Target, an archaeal phosphomevalonate dehydratase: MAGRIIHPGNCKGPILYTEVPLLIYGGIDVSTGIILEEGHPLQGECIQDKILVFPRAKGSTVGSYTLLQVKANHQAPMAIINEHCEPIIATGVIMARIPCIDEIDIKRLKHANQLEIKEGNIMYC

Starting nanobody (VHH): DVQLQESGGGLVQAGGSLRLSCAASGSISRFNVMGWWRQAPGKEREFVARIRKNGATKLADSVKGRFTISIDSAENTLALQMNRLKPEDTAVYYCFAIKKGLYWGQGTQVTVSS

Predicted starting complex, target first:
């Protein structure tokens, strides 16, 4: 399946999946990549080297800074797949060089364990 | 303040078992998530396992089927049972807990000899 390429890149790896919007700024520990957002289904999960799948970000417009920080600390996800990537998050993935595709029906990925992204195409592994 | 203290580390031969414990100041039932990370010499920290307040667990793929995470309410401790240990499991193991913030223990050394 394919969507809108926000930032290109090829990768293959484990999925980290949620249907709940994710708080980026204040919801992720930038030094460890651990999701801290209280009440979130992924609380306690680590985003490092995962293909991170979520519908959209929520909260503050400073989420781009969080993405830069996790990348600088070597805790960034391998790629991001969204239903909708907000402009500030798009800026963050471009600046941090994190592959990102949006306009994806993420429910089609719900049961995947591994994904490959190649030339803008998302494939089951 | 939240204080976490690991114990149970040591030297073990490949194929052996160890059980790590993490004691917390106050009741561990107050945390939404507890778990374990590890760091091998010269490598970045990696996730090992976590358990939620409702008992739901997750383990890293590298340890699935060999490690079990649990809470012992009577002892007020988090445990990590490590079976069929491999040399690549050699690391300092850190307990963590989440309520509003993220809290860490000081770590316990696990060494698996070939």
């Amino acid at each position: 399946m394919a969507g809108r390429i926000i930032h290109p890149g090829n990768c293959k790896g484990p999925i980290l999946y949620t249907e709940v919007p994710l708080l980026i700024y204040g919801g992720i520990d930038v030094s460890t990549g651990i999701i801290l957002e209280e009440g979130h289904p992924l609380q306690g999960e680590c985003i490092q080297d995962k293909i991170l799948v979520f519908p959209r970000a929520k909260g503050s417009t400073v989420g781009s800074y969080t993405l830069l920080q996790v990348k600088a600390n070597h805790q960034a996800p391998m790629a991001i797949i969204n239903e909708h990537c907000e402009p500030i998050i798009a800026t963050g993935v471009i600046m941090a060089r994190i592959p990102c595709i949006d306009e994806i029906d993420i429910k089609r990925l719900k049961h995947a364990n591994q994904l490959e992204i190649k030339e803008g195409n998302i494939m089951y592994c | 303040d939240v204080q976490l203290q690991e114990s149970g580390g040591g030297l073990v031969q490949a194929g052996g078992s160890l059980r790590l414990s993490c004691a917390a100041s106050g009741s561990i039932s107050r945390f939404n998530v507890m778990g374990w990370w590890r760091q091998a010499p010269g490598k970045e920290r990696e996730f090992v396992a976590r358990i939620r307040k409702n008992g739901a667990t997750k383990l890293a793929d590298s340890v699935k089927g060999r490690f079990t995470i649990s809470i012992d309410s009577a002892e007020n401790t988090l445990a990590l049972q490590m079976n069929r240990l491999k040399p690549e499991d050699t690391a300092v193991y850190y307990c963590f807990a989440i309520k509003k913030g993220l809290y860490w223990g000081q770590g316990t050394q696990v060494t698996v000899s070939s």

The site consists mostly of target loops, where nonpolar I34 and L36 lie near Q43, G44 and acidic E45. Numbering is sequential along each chain. The binder's CDR2 residues R50, R52 and K58 make polar contacts there, while V33 in CDR1, I98 and L102 in CDR3, and framework W37 and W104 supply packing. Binder E44 hydrogen-bonds to target Q48. All structures and effects on binding come from a model's predictions, not from measurement.

Each mutant carries one or more swaps in the current lead, the best binder so far, which at first is the starting nanobody.

R52L replaces an arginine that hydrogen-bonds to the backbone of target P41 and Q43. The mutant is predicted to bind worse. It has no reliable pose, plausibly because a leucine side chain cannot donate those bonds.

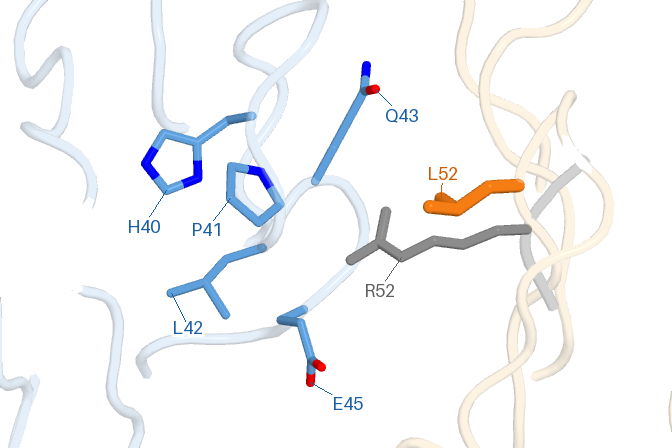
R52L, with the old side chain gray, the new one orange, and target residues including P41, Q43 and E45 blue. These views use one predicted model apiece and draw its polar contacts as dashes; the text follows the consensus of the predictions, so the two can differ.

R52G removes the same side chain from beside target P41 and Q43. By the model, this mutant is less likely to bind. Its placement is also uncertain, and the two results together suggest that arginine's hydrogen bonds help anchor CDR2.

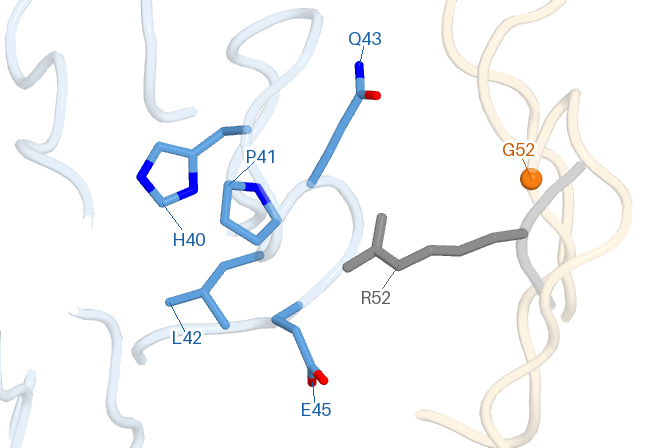
R52G beside target P41, Q43 and E45.

K58L changes a lysine that lies against target E45 and forms a salt bridge with it. Predicted binding is about the same, so K58 stays. Leucine only grazes E45, which suggests that this bridge is dispensable.

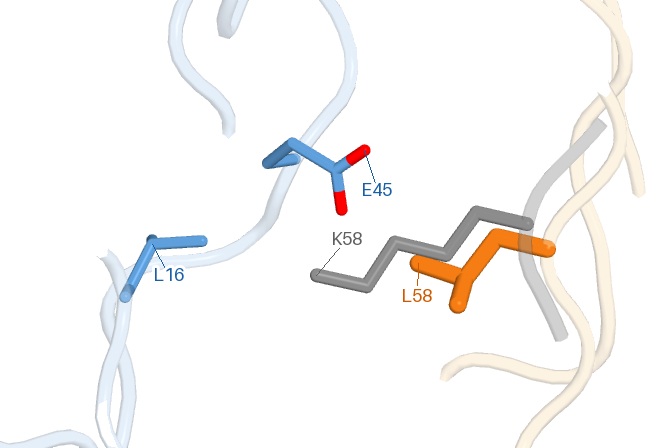
K58L with target L16 and E45.

R50G takes away the binder's other salt bridge to target E45. The result is expected to be a much weaker binder. No dependable pose emerges; glycine may leave a gap or loosen CDR2, so charge need not be the cause.

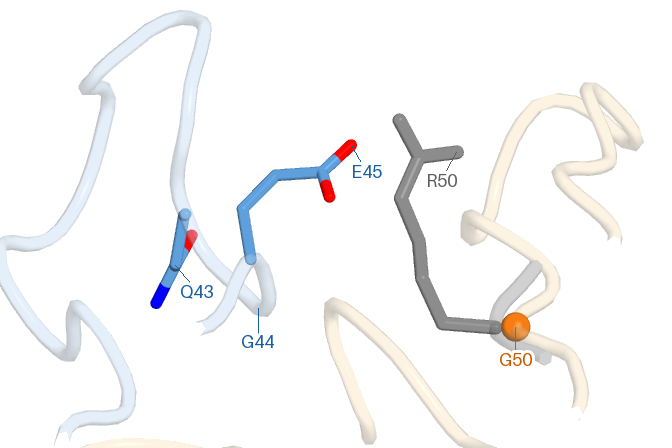
R50G near target Q43, G44 and E45.

K58R puts a different positive side chain in place of the lysine paired with target E45. The mutant is about as likely to bind, by the model, and is not kept. Arginine preserves the packing and the bridge but sits near the like charge of target K50, perhaps cancelling any benefit.

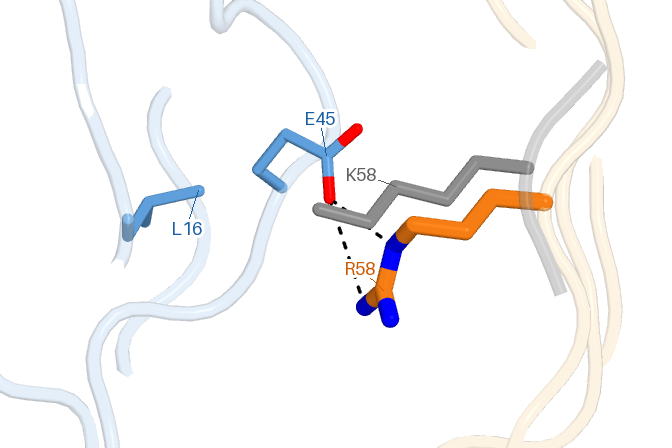
K58R beside target L16 and E45.

K99N alters a CDR3 lysine that only brushes target Q43. This mutant is predicted to bind better and becomes the current lead. N99 makes a backbone hydrogen bond to Q43, so the gain may come from how the loop settles.

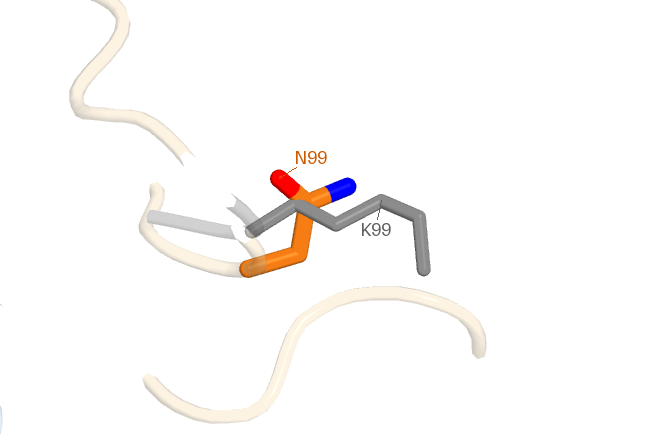
K99N in close-up.

R50N+I98L+N99T changes the residues that bridge to target E45, rest on L36 and Q43, and hydrogen-bond to Q43, respectively. Expected binding hardly moves, and the current lead stands. N50 only skims target G44 and E45, L98 packs against Q43 alone, and T99 keeps the backbone bond. Binder N32 gains a hydrogen bond to target E38, which may offset the losses.

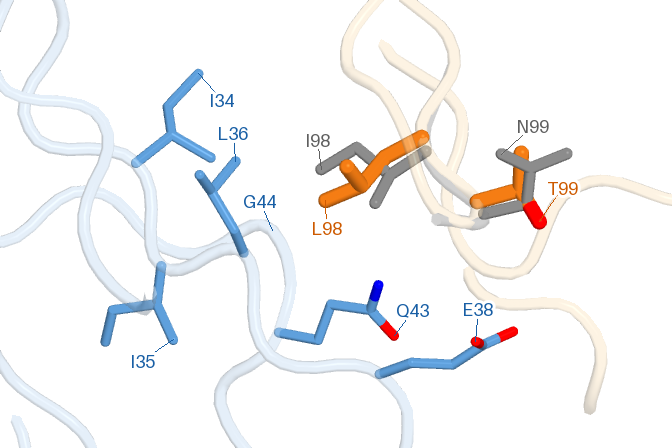
I98L+N99T with target L36, E38 and Q43.

L102K puts a charge where leucine lies against target D29 and L36. By the model, the mutant is far less likely to bind. It cannot be placed reliably, suggesting that this spot needs nonpolar packing despite the nearby aspartate.

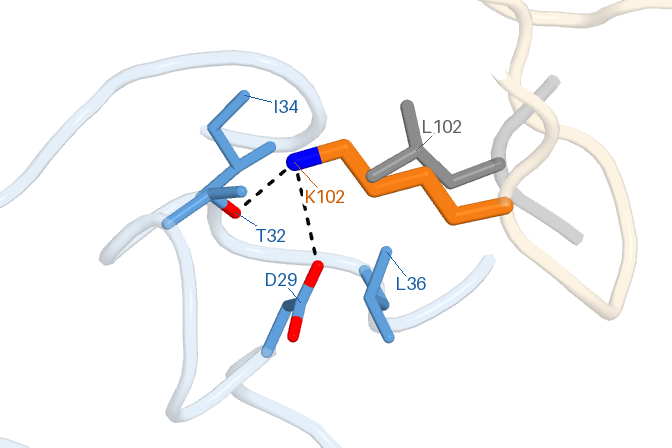
L102K among target D29, T32, I34 and L36.

In R50L+K100R+G101N, the outgoing arginine bridges to target E45, the lysine scarcely reaches target E38, and the glycine has no consistent partner. The mutant is expected to be a much stronger binder and becomes the current lead. L50 rests on target G44, R100 forms a salt bridge with E38, and N101 makes no lasting contact. Binder L102 gains target T32 and loses L36. Covering the exposed backbone at G44 and pairing with E38 could both help, but no single swap can be credited.

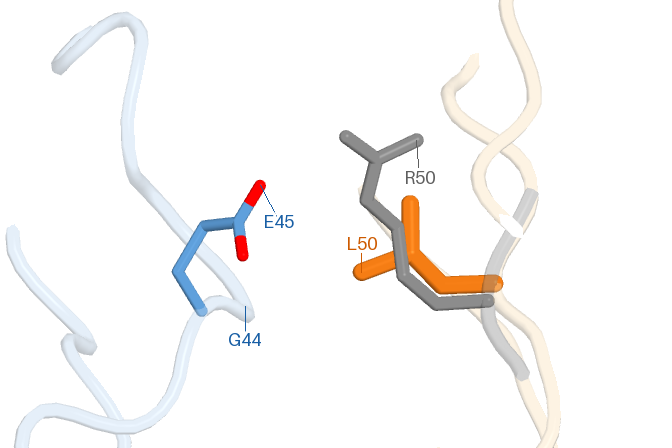
R50L beside target G44 and E45.

L50F+R52K+I98W enlarges the leucine on target G44 and the isoleucine on target L36 and Q43. It also replaces the arginine that bonds to the target backbone and now bridges to E45. Binding is predicted to be far worse. With no trustworthy pose, crowding by the rings and lost hydrogen bonds are both possible causes.

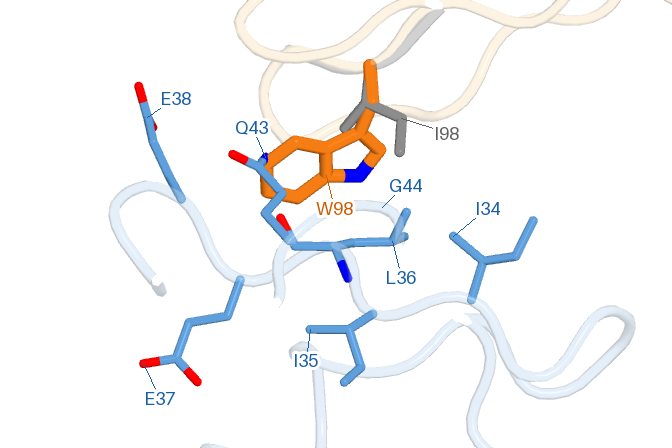
I98W laid onto the earlier design's pose, near target I34, L36 and Q43.

V33N makes the CDR1 residue resting on target Q43 polar. A much weaker binder is expected. The model finds no convincing pose, and valine probably provides a close nonpolar fit that an amide cannot match.

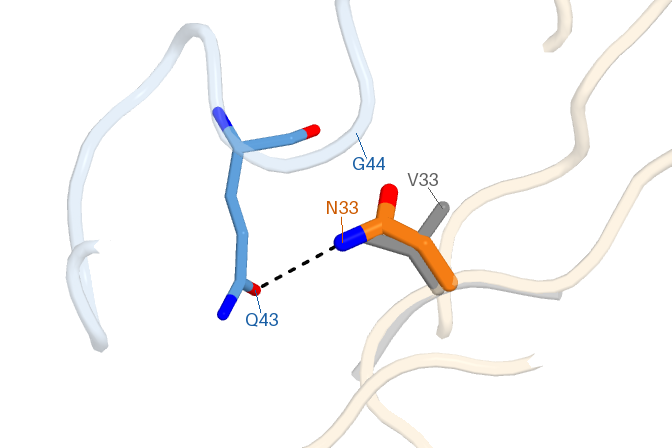
V33N with target Q43 and G44.

F96D+I98L+L102S changes CDR3 residues that respectively graze target G44, lie on L36 and Q43, and cover D29, T32 and I34. This mutant is much less likely to bind, by the model. Its contacts are uncertain, but making two nonpolar residues polar may undo the packing of CDR3.

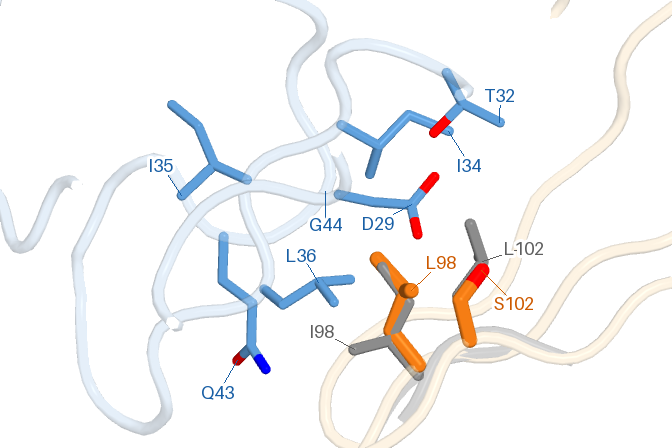
I98L+L102S laid onto the earlier design's pose, with target D29, I34, L36 and Q43.

L50H puts a polar ring in place of the leucine on target G44. The mutant is predicted to bind worse. Histidine makes only glancing contact with G44 and E45, and binder R52 loses its salt bridge to E45. Position 50 thus seems to affect its neighbor's contacts as well as its own.

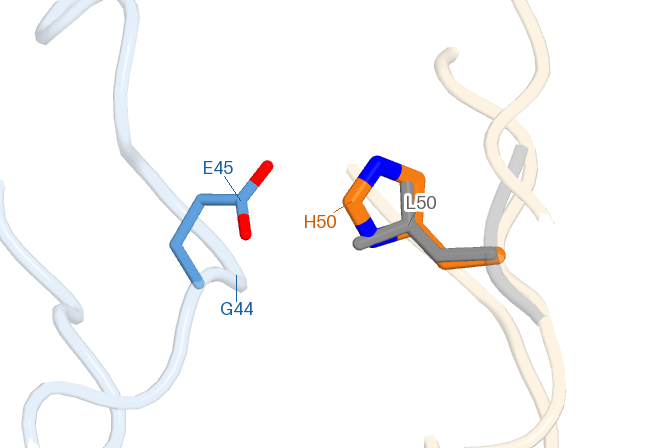
L50H beside target G44 and E45.

L50K+R52E+R100F alters the leucine on target G44, the arginine holding target P41, Q43 and E45, and the arginine paired with target E38. The expected result is a far weaker binder. No reliable pose is found; repulsion between binder E52 and target E45 is one plausible cause among several.

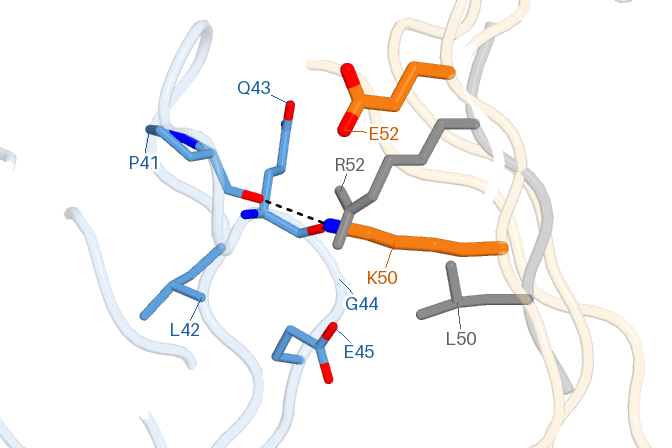
L50K+R52E with target P41, Q43, G44 and E45.

N99H replaces the asparagine that has a backbone hydrogen bond to target Q43. Predicted binding is essentially unchanged, and N99 stays. Histidine hardly meets Q43, and binder R100 loses its bridge to target E38. The contacts do not explain why these losses cost so little.

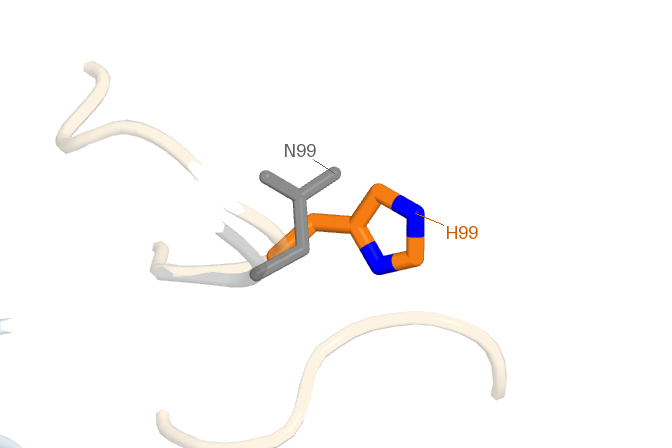
N99H in close-up.

L50N exchanges the leucine covering target G44 for an amide of similar size. By the model, binding is far less likely. Asparagine only brushes G44 and E45, which points to nonpolar packing as leucine's contribution. The earlier, neutral mutant containing N50 is a different comparison, made against arginine and with other swaps present.

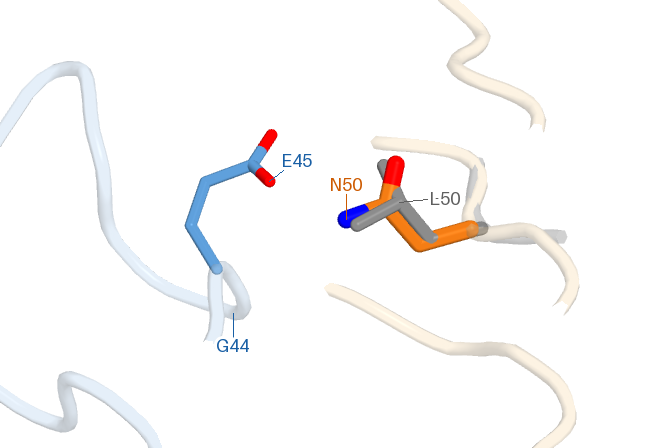
L50N near target G44 and E45.

L50I+N99Y+L102V changes the leucine on target G44, the asparagine bonded to target Q43, and the leucine over target D29, T32 and I34. The mutant is predicted to bind much worse. It has no settled pose. Side chains that branch nearer the backbone may fit the leucine sites poorly, though the bulky tyrosine could also be responsible.

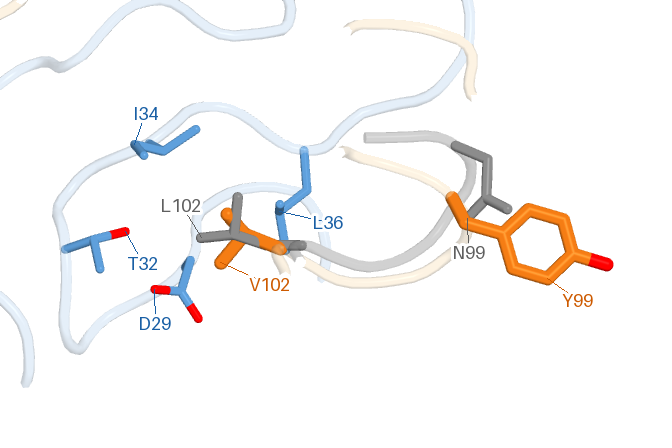
N99Y+L102V with target D29, T32, I34 and L36.

I98V trims one carbon from the isoleucine against target L36 and Q43. This mutant is expected to be a stronger binder and becomes the current lead. Valine keeps both contacts, while binder N32 gains a hydrogen bond to target Q43, and binder V33 and R100 gain packing on target G44 and E38, respectively. The smaller side chain probably lets the surrounding loops sit closer.

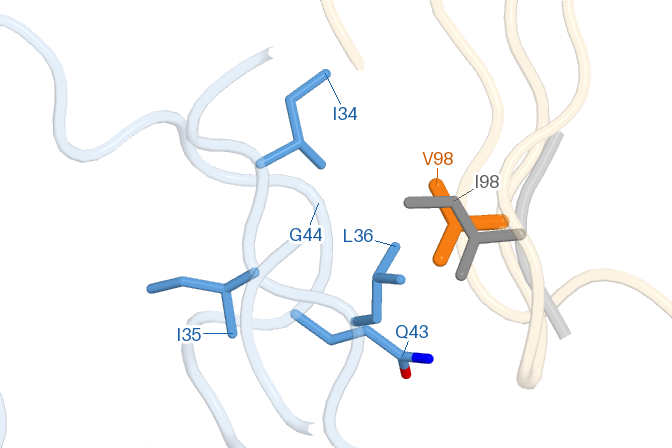
I98V beside target I34, L36 and Q43.

N32H+V33L+V98M enlarges three residues that meet target Q43: N32 by a hydrogen bond, V33 while also touching target G44, and V98 while also touching target L36. The mutant is far less likely to bind, by the model. It cannot be positioned with confidence, perhaps because the added bulk overfills the space around Q43.

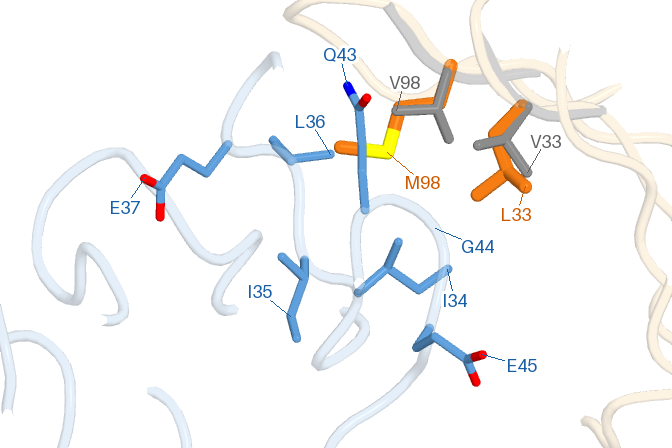
V33L+V98M laid onto the earlier design's pose, near target L36, Q43 and G44.

The best design overall is R50L+I98V+K99N+K100R+G101N. It has a confidently modelled interface and is predicted to bind far better than the starting nanobody.

Final nanobody: DVQLQESGGGLVQAGGSLRLSCAASGSISRFNVMGWWRQAPGKEREFVALIRKNGATKLADSVKGRFTISIDSAENTLALQMNRLKPEDTAVYYCFAVNRNLYWGQGTQVTVSS

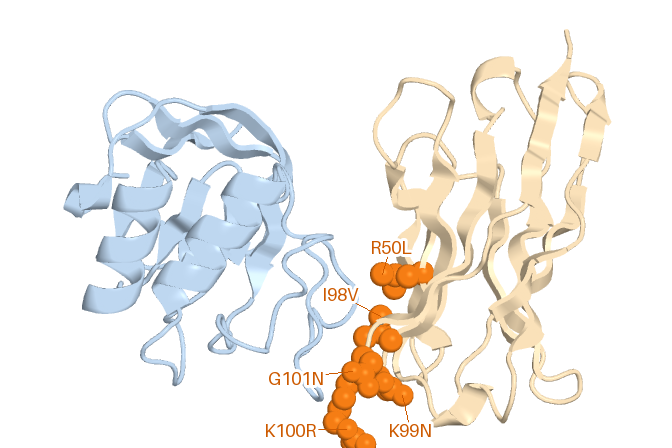
The whole final complex, with the target pale blue, the binder pale orange, and side chains that differ from the start as orange spheres.

Against this target, the predictions favor a binder that fits closely around target Q43 and G44 with modest nonpolar side chains: valine at binder positions 33 and 98, and leucine at 50. Binder L102, W37 and W104 cover the patch around target I34, although neither tryptophan is tested by a swap. Polar anchoring comes from binder R52, which holds the backbone of target P41 and Q43 and pairs with E45, supported by hydrogen bonds from binder N32 and N99 to target Q43. Binder R100 lies against target E38, but its separate value is unknown. Binder position 58 tolerates leucine or arginine, and 99 tolerates histidine.

The predictions disfavor losing R52, placing glycine at 50, or trading the binder's packing residues for polar ones, as in V33N, L50H, L50N and L102K. Large side chains around target Q43 and G44 also look unfavorable, though that evidence comes mainly from combined swaps.